Scientist: This site on the phage XkdN-like protein mixes greasy helical side chains with exposed acids and a short loop. How does a nanobody cover the grease without stranding the charges?

The target is: MKKATFKDLIAKKKQKEESLHKFKEIEVKSIGKSLIFKKPSDEVMLSVMDDIGTTADTRTITTAYKKLIYRTCETLQDGELQKELEIKDPYDTVDAIFDLSEILTIGEELFEFSGIANVGEEIKNS

The starting nanobody, numbered sequentially rather than by an antibody scheme, is: QVQLQESGGGLVQAGGSLRLSCKASGIISDVRLMTWYRQAPGKERELVALIFRSGTSYTVDSVKGRFTISRDNVQNTVYLEMNNLKPEDTAVYYCNAFDYADVEFYWGQGTQVTVSS

The predicted pose of the binder on its target:
């Protein structure tokens, strides 16, 4: 059994940090399991912000959050899952699995995970 | 059930500053998201900035570096610090709150901001 070098430990720390930056595990209490979410892409966030920016009502926010949840979780995008749940509109997969309170709280958490808010704060220092 | 009152608007010369406040009162259960919108004469209402209870915030590109949103969760008040104001910032500014407990949006009546050249 080889002893770890300082390079091995540094590489492991960098790999762990990169994984945490790209993915987030979130417990979904309504199903008693956790799901893995990718960091939202710029394209996903622009689409979400367009939805939020048009009107501020309950339907608009929940639609934006369902899009955010769906687009970041590959497990929900599985075609066999959607076939078994008889899903017609892909975003309805989120409604079939998540309670409304989970959509709101997980959507907010993914919004914060995206880092879009930090871009605004970096600019204000210029 | 949630009532929003904006204040701090007024007339200011270009390059000046204003601080808008929006206090939420009434029956407040779980107001997590507070937002500033504005509407200029003859234009559609547009997003300016939003802030979550955590303090995480976003400002739109047109006001980045000039406007800062913040909130006081104890007093249920959101602020918009507006610096280096321009004539195109002239609008009625509306506060909005989203209460997660009743899943309802609440609007203030708006406060006028007028920036003279």
């Amino acid at each position: 059994m080889k002893k770890a070098t300082f390079k091995d430990l540094i590489a492991k720390k960098k790999q762990k940090e990169e994984s945490l930056h790209k993915f987030k595990e979130i417990e979904v209490k309504s199903i008693g399991k956790s799901l893995i979410f990718k960091k939202p892409s710029d394209e996903v966030m622009l689409s979400v912000m367009d939805d939020i920016g048009t009107t501020a009502d309950t339907r608009t926010i929940t639609t934006a959050y369902k899009k955010l949840i769906y687009r970041t979780c590959e497990t929900l995008q599985d075609g066999e899952l959607q076939k078994e749940l008889e899903i017609k509109d892909p975003y309805d997969t989120v409604d079939a699995i998540f309670d409304l309170s989970e959509i709101l709280t997980i959507g907010e958490e993914l919004f914060e995970f995206s880092g879009i808010a930090n871009v605004g704060e970096e600019i204000k220092n210029s | 059930q949630v009532q929003l009152q904006e204040s701090g608007g007024g007339l200011v010369q270009a390059g000046g500053s204003l601080r808008l406040s929006c206090k939420a009162s009434g029956i407040i259960s779980d107001v997590r998201l507070m937002t500033w919108y504005r509407q200029a004469p003859g234009k559609e209402r547009e997003l300016v900035a939003l802030i979550f209870r955590s303090g995480t915030s976003y400002t739109v590109d047109s006001v980045k570096g000039r406007f800062t949103i913040s909130r006081d969760n104890v007093q249920n008040t959101v602020y918009l610090e507006m610096n280096n104001l321009k004539p195109e910032d002239t609008a009625v500014y509306y506060c909005n709150a989203f209460d997660y407990a009743d899943v309802e949006f609440y609007w203030g009546q708006g406060t006028q901001v007028t920036v003279s050249s």

Colleague: We can take it replacement by replacement, comparing each variant with the reference, the best design so far. All structures and outcomes here are model predictions, plausible but untested by experiment.

Scientist: In CDR2, F52 rests against target E108 and F111. Should F52I be considered a gain-of-binding variant?

Colleague: No, it is predicted to lose binding, and no reliable pose emerges. In this setting, the smaller, branched side chain may not make up for the ring's packing.

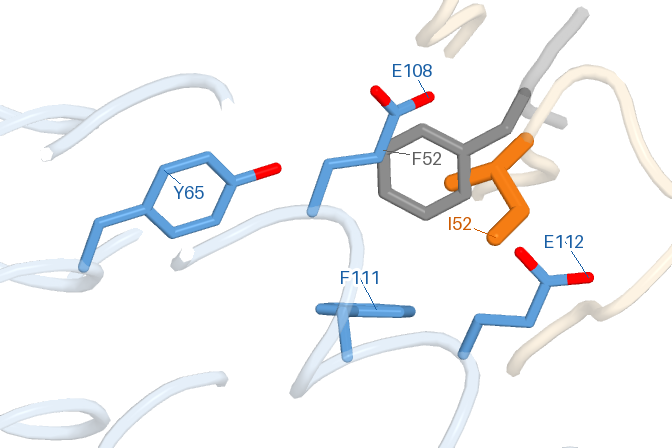
F52I near target E108 and F111, with the old side chain gray, the new one orange and target residues blue. Throughout, dashed lines are the polar contacts of just the one model drawn; only those that persist from model to model count as bonds in the text.

Scientist: V103 in CDR3 touches target L100, and its backbone hydrogen-bonds to target T58. If the binder carried V103I, would binding get stronger?

Colleague: No, predicted binding stays about the same. Isoleucine keeps both contacts and adds packing on target T58 and L104, apparently to little benefit. The reference stands.

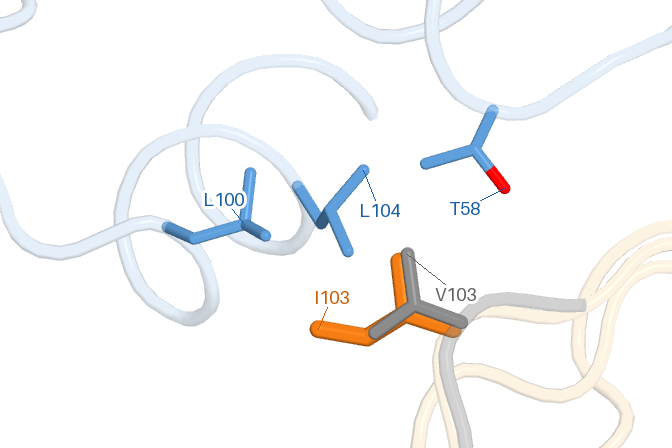
V103I beside target T58, L100 and L104.

Scientist: L33 grazes target I61, G55 grazes target E121, and Y100 lies on target L104 while hydrogen-bonding to E108. Would L33F/G55I/Y100E be a step backward?

Colleague: Yes, modelled binding worsens sharply, with no dependable pose. Glutamate at 100 would face an acid and a leucine, a likely mismatch, though the other replacements may contribute.

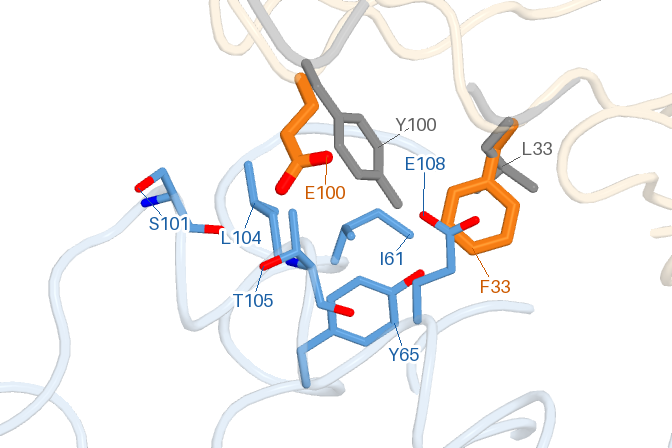
Y100E and L33F laid onto the reference pose, near target I61, L104 and E108.

Scientist: In CDR3, F98 contacts target I61 and L104, V103 meets target T58 and L100, and F105 covers target A56, D57, T58 and I61. Does F98Y/V103F/F105Y show enhanced affinity over the reference?

Colleague: No, predicted affinity is greatly diminished, and the placement is uncertain. Two hydroxyls and an extra ring may crowd this largely nonpolar patch.

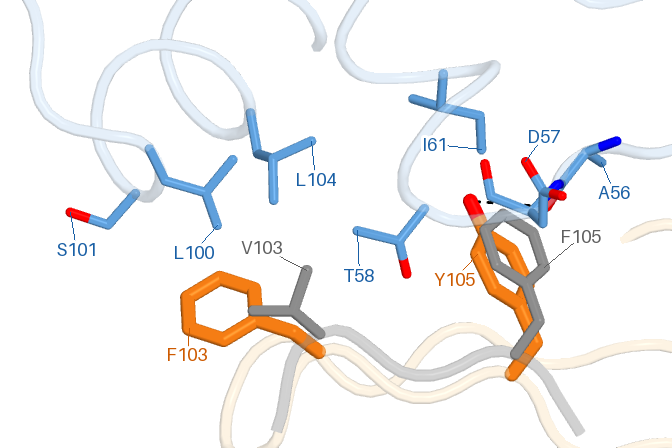
F105Y and V103F near target T58, I61 and L100.

Scientist: S54 hydrogen-bonds to target E112, T56 leans on that same acid, and T59 has no lasting contact. What does S54K/T56H/T59E do to binding?

Colleague: Nothing notable; predicted binding holds steady, so the reference stays. K54 forms a salt bridge with target E112, H56 hydrogen-bonds to it and touches V119, and E59 hydrogen-bonds to target N118. Such polar pairs may only repay the cost of displacing water.

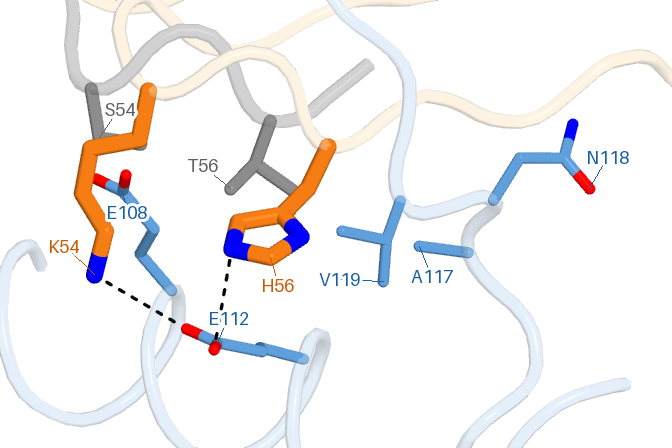
T56H and S54K near target E112 and V119.

Scientist: L50 skims target M49, I52 and F111. Does L50F/F52M/T56Y, which also alters the contacts with target E108 and E112, confer improved recognition?

Colleague: No, predicted recognition is much worse, without a credible pose. New rings on either side of position 52 may be too bulky, but the three effects can't be separated.

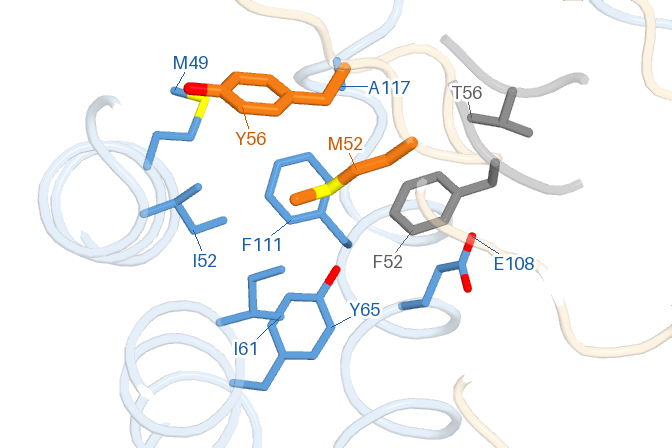
F52M and T56Y near target M49, E108 and F111.

Scientist: Y100 packs against target L104 and hydrogen-bonds to E108. Should Y100F be considered a gain-of-binding variant?

Colleague: No, it loses heavily in the prediction, and the complex is poorly defined. Only the hydroxyl is removed, which suggests that this position needs a polar tip as well as a ring.

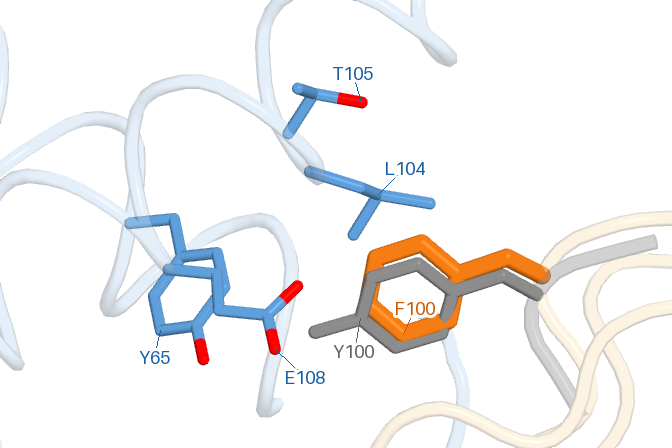
Y100F beside target L104 and E108.

Scientist: V31 makes no steady contact, S57 brushes target A117, and F105 spans target A56 through T58 plus I61. If the binder carried V31I/S57T/F105E, would binding get stronger?

Colleague: No, it is expected to weaken greatly, with no trustworthy pose. My suspect is glutamate, which would put a negative charge by target D57 and I61, though it isn't tested alone.

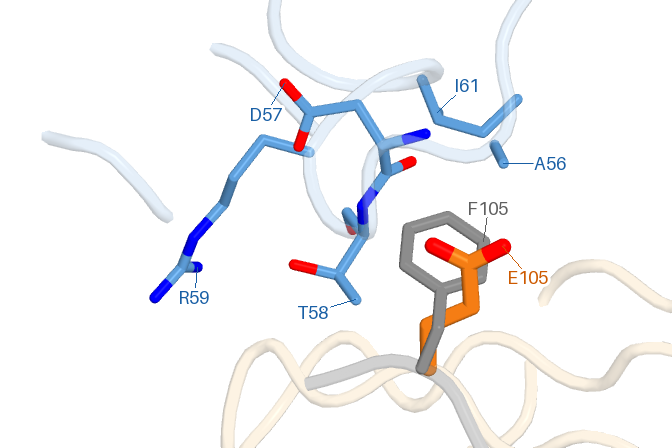
F105E near target D57, T58 and I61.

Scientist: Would F105V, replacing that same ring over the target loop and I61, be a step backward?

Colleague: No, it is a large predicted step forward and becomes the reference. Valine retains only the contact with target D57, so added contact can't explain the gain. Perhaps a smaller, uncharged side chain lets CDR3 settle more comfortably.

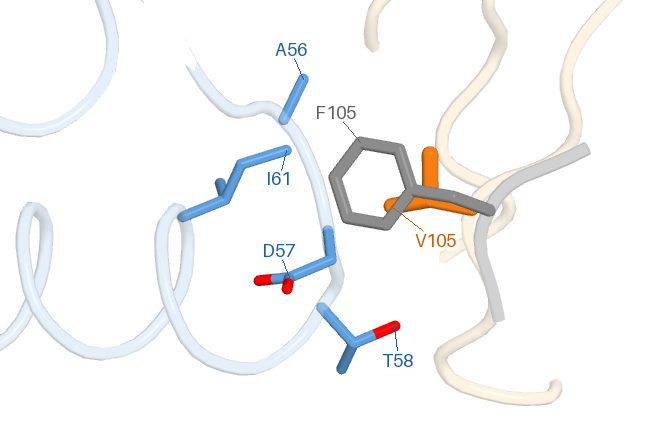
F105V beside target A56, D57, T58 and I61.

Scientist: Y58 sits on target M49 and I116. V103 now touches target T58, L100 and L104, and V105 touches target D57. Does Y58R/V103I/V105L show enhanced affinity?

Colleague: Yes, predicted affinity is enhanced, and all three carry forward. The pose shifts. R58 lies along target M45, M49 and F111 and hydrogen-bonds to S114, L105 reaches target D57, T58 and I61, and I103 keeps only target L100.

Binder L47 and L50 gain packing on target M49, and F52 on target Y65, while hydrogen bonds from S57 to target N118 and Y100 to target E108 disappear. Arginine's greasy stem and polar tip plausibly suit this mixed surface, but the credit belongs to the set.

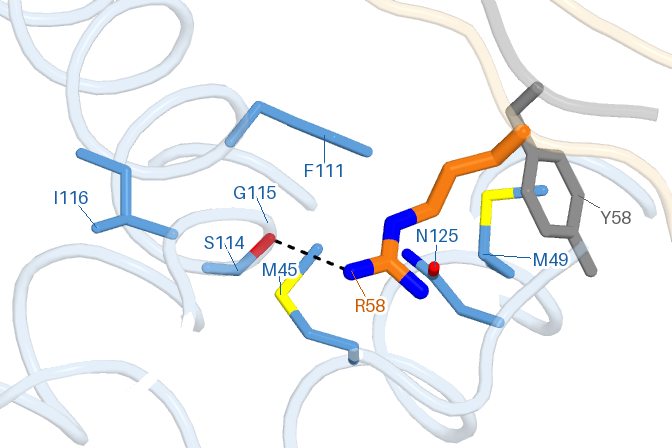
Y58R near target M45, M49, F111 and S114.

Scientist: L50 now packs against target M49, I52 and F111, Y100 hydrogen-bonds to target Y65 and covers L104, and I103 meets target L100. What does L50E/Y100N/I103D do to binding?

Colleague: It weakens predicted binding severely, leaving no convincing pose. All three trade hydrophobic contact for charged or polar groups, which are probably costly to bury.

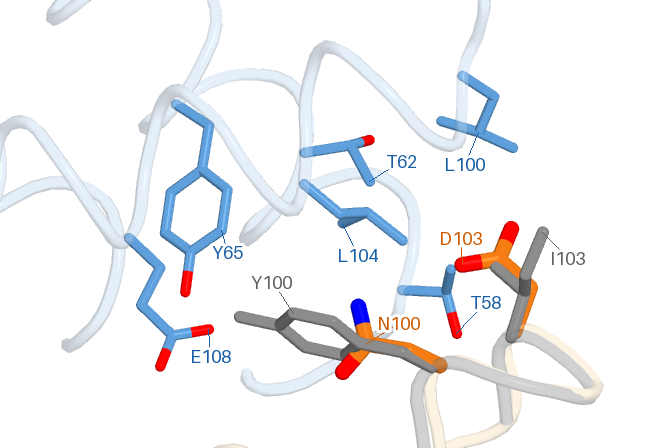
I103D and Y100N laid onto the reference pose, near target Y65, L100 and L104.

Scientist: R32 in CDR1 forms a salt bridge with target E108, R58 spans the target methionines, F111 and S114, and L105 contacts target D57, T58 and I61. Does R32H/R58Y/L105Y confer improved recognition?

Colleague: No, modelled recognition worsens greatly, and the binder finds no clear placement. Histidine probably can't sustain the salt bridge, and a ring returns to 105, but neither is isolated.

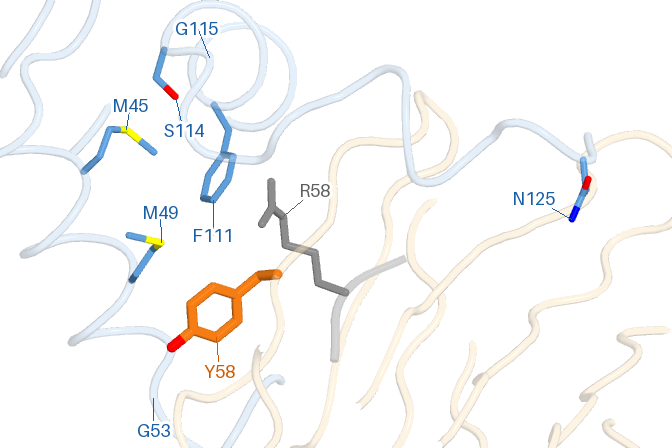
R58Y near target M45, M49, F111 and S114.

Scientist: F52 lies among target Y65, E108 and F111. Should F52W be considered a gain-of-binding variant?

Colleague: No, the predicted loss is large, with no reliable pose. The double ring is probably too big for the space between these helical side chains.

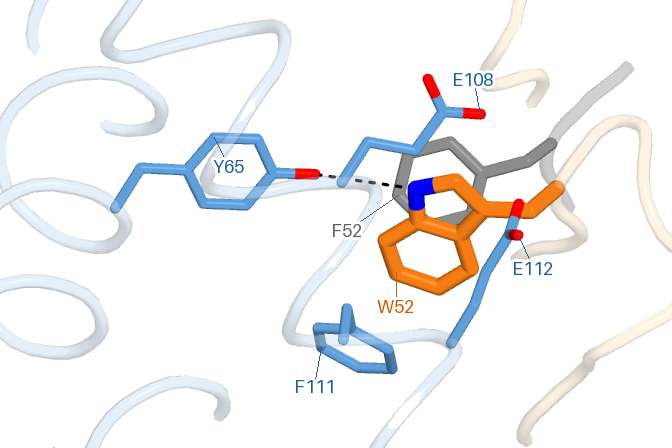
F52W among target Y65, E108, F111 and E112.

Scientist: If the binder carried Y100D, replacing the tyrosine that meets target Y65 and L104, would binding get stronger?

Colleague: No, it is expected to weaken greatly, and the pose is again unresolved. Aspartate removes the ring and brings negative charge near target E108. Together with the phenylalanine result, that suggests both ring and hydroxyl matter.

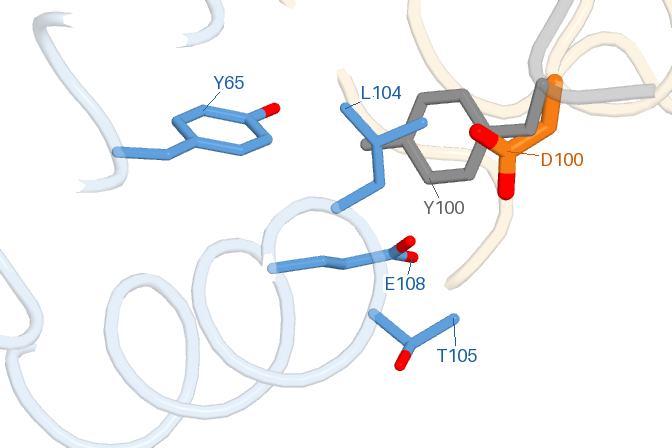
Y100D laid onto the reference pose, near target Y65, L104 and E108.

Scientist: F98 rests on target T58, I61 and L104, R58 reaches from target M45 to S114, and Y100 meets target Y65 and L104. Would R58I/F98M/Y100E be a step backward?

Colleague: Yes, predicted binding worsens markedly, in a shifted pose. I58 touches target M49, F111 and A117 but loses the S114 hydrogen bond, M98 keeps target I61 and L104, and E100 holds nothing steadily. R32 gives up its salt bridge with target E108 for contacts with L104 and T105. Losing several anchors together probably outweighs the new contacts.

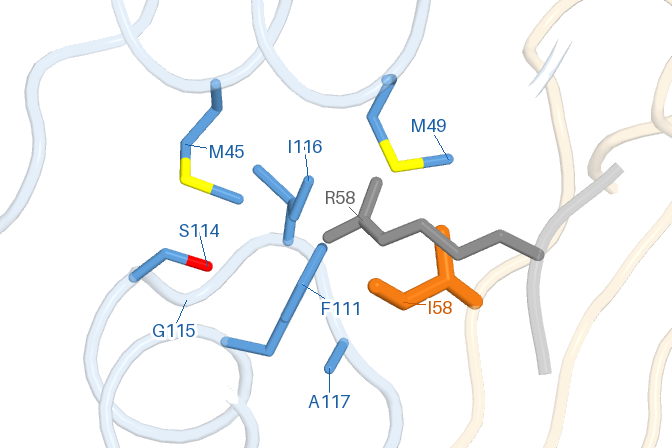
R58I near target M49, F111 and A117.

Scientist: L50 covers target M49, I52 and F111, F52 touches target Y65, E108 and F111, and T56 touches target E112. Does L50F/F52G/T56I show enhanced affinity?

Colleague: No, computed affinity is far lower, with no credible pose. Glycine may leave a hole against target F111 that bulkier neighbors cannot fill.

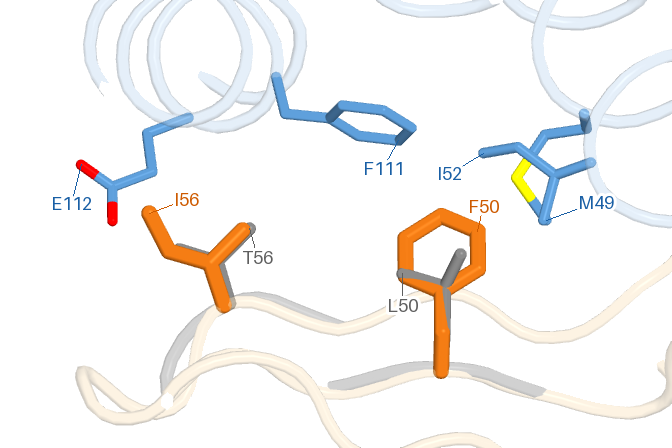
L50F and T56I laid onto the reference pose, near target M49, I52, F111 and E112.

Scientist: L33 lightly touches target I61 and Y65, while S54 hydrogen-bonds to target E112 and T56 packs against it. What does L33I/S54V/T56Y do to binding?

Colleague: It weakens predicted binding greatly, and placement is uncertain. Valine cannot hydrogen-bond to the acid through its side chain, and tyrosine may crowd it, though the cause isn't isolated.

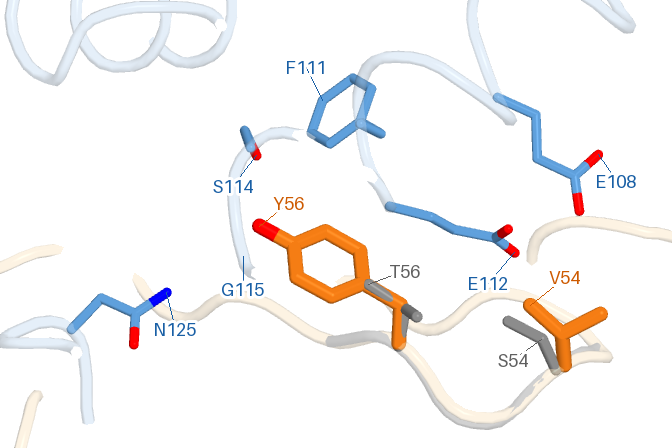
S54V and T56Y laid onto the reference pose, near target E108, F111 and E112.

Scientist: I28 and V31 in CDR1 have no stable target contacts, and F52 sits against target Y65, E108 and F111. Does I28V/V31I/F52I confer improved recognition?

Colleague: Yes, predicted recognition improves, making this the reference. Binder I52 packs against target E108, F111 and E112, while V28 and I31 still make no steady contact. R58 gains a salt bridge with target D42, and T56 reaches target F111. Framework Y37 moves its hydrogen bond from the backbone of target I52 to that of G53, and L47 loses both those residues.

F52I alone is unfavorable in the starting design, so its effect seems to depend on context, perhaps the shifted pose or the CDR1 replacements.

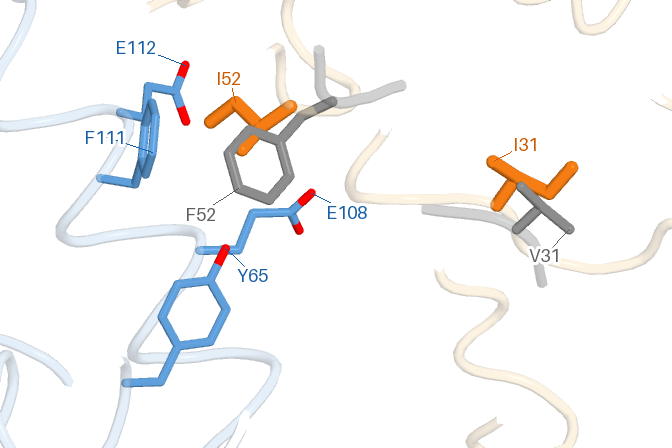
F52I and V31I, with target Y65, E108, F111 and E112.

Scientist: Which design comes out best overall?

Colleague: That one, carrying I28V/V31I/F52I/Y58R/V103I/F105L. It is predicted to bind far better than the start, with a confidently modelled interface.

Its sequence is: QVQLQESGGGLVQAGGSLRLSCKASGIVSDIRLMTWYRQAPGKERELVALIIRSGTSRTVDSVKGRFTISRDNVQNTVYLEMNNLKPEDTAVYYCNAFDYADIELYWGQGTQVTVSS

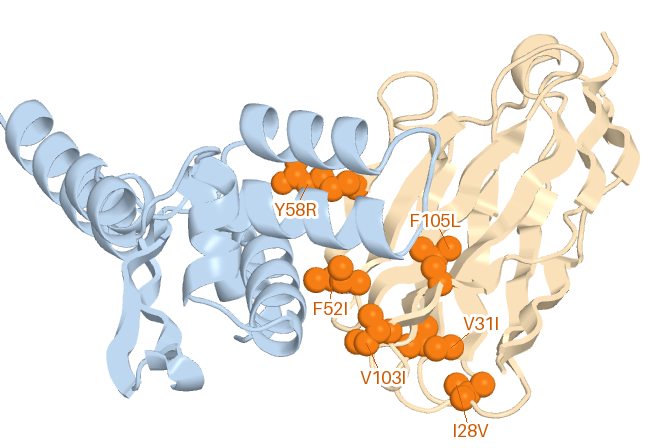
The final complex, with the target pale blue, the binder pale orange and side chains that differ from the start as orange spheres.

Scientist: So what does this target want from a binder?

Colleague: The predictions favor hydrophobic cover with well-placed polar tips. In CDR3, that means F98 and an aliphatic residue at 103 over the target's T58, I61 and L104 patch, tyrosine at 100 against target L104, and valine or leucine at 105 by target D57. Framework Y37 and W107 hold the target loop through hydrogen bonds to its backbone.

In CDR2, they favor leucine at 50 and isoleucine or phenylalanine at 52, depending on context, against target F111, with polar residues at 54 and 56 beside target E112. Arginines at 32 and 58 pair with target E108 and D42, and R58 also covers the methionines.

They disfavor every replacement tried for Y100, tryptophan at 52 and an aromatic ring at 105. Variants that put acids on the hydrophobic patches or a ring at 50 also fare poorly, though mostly in combinations that leave the individual blame uncertain.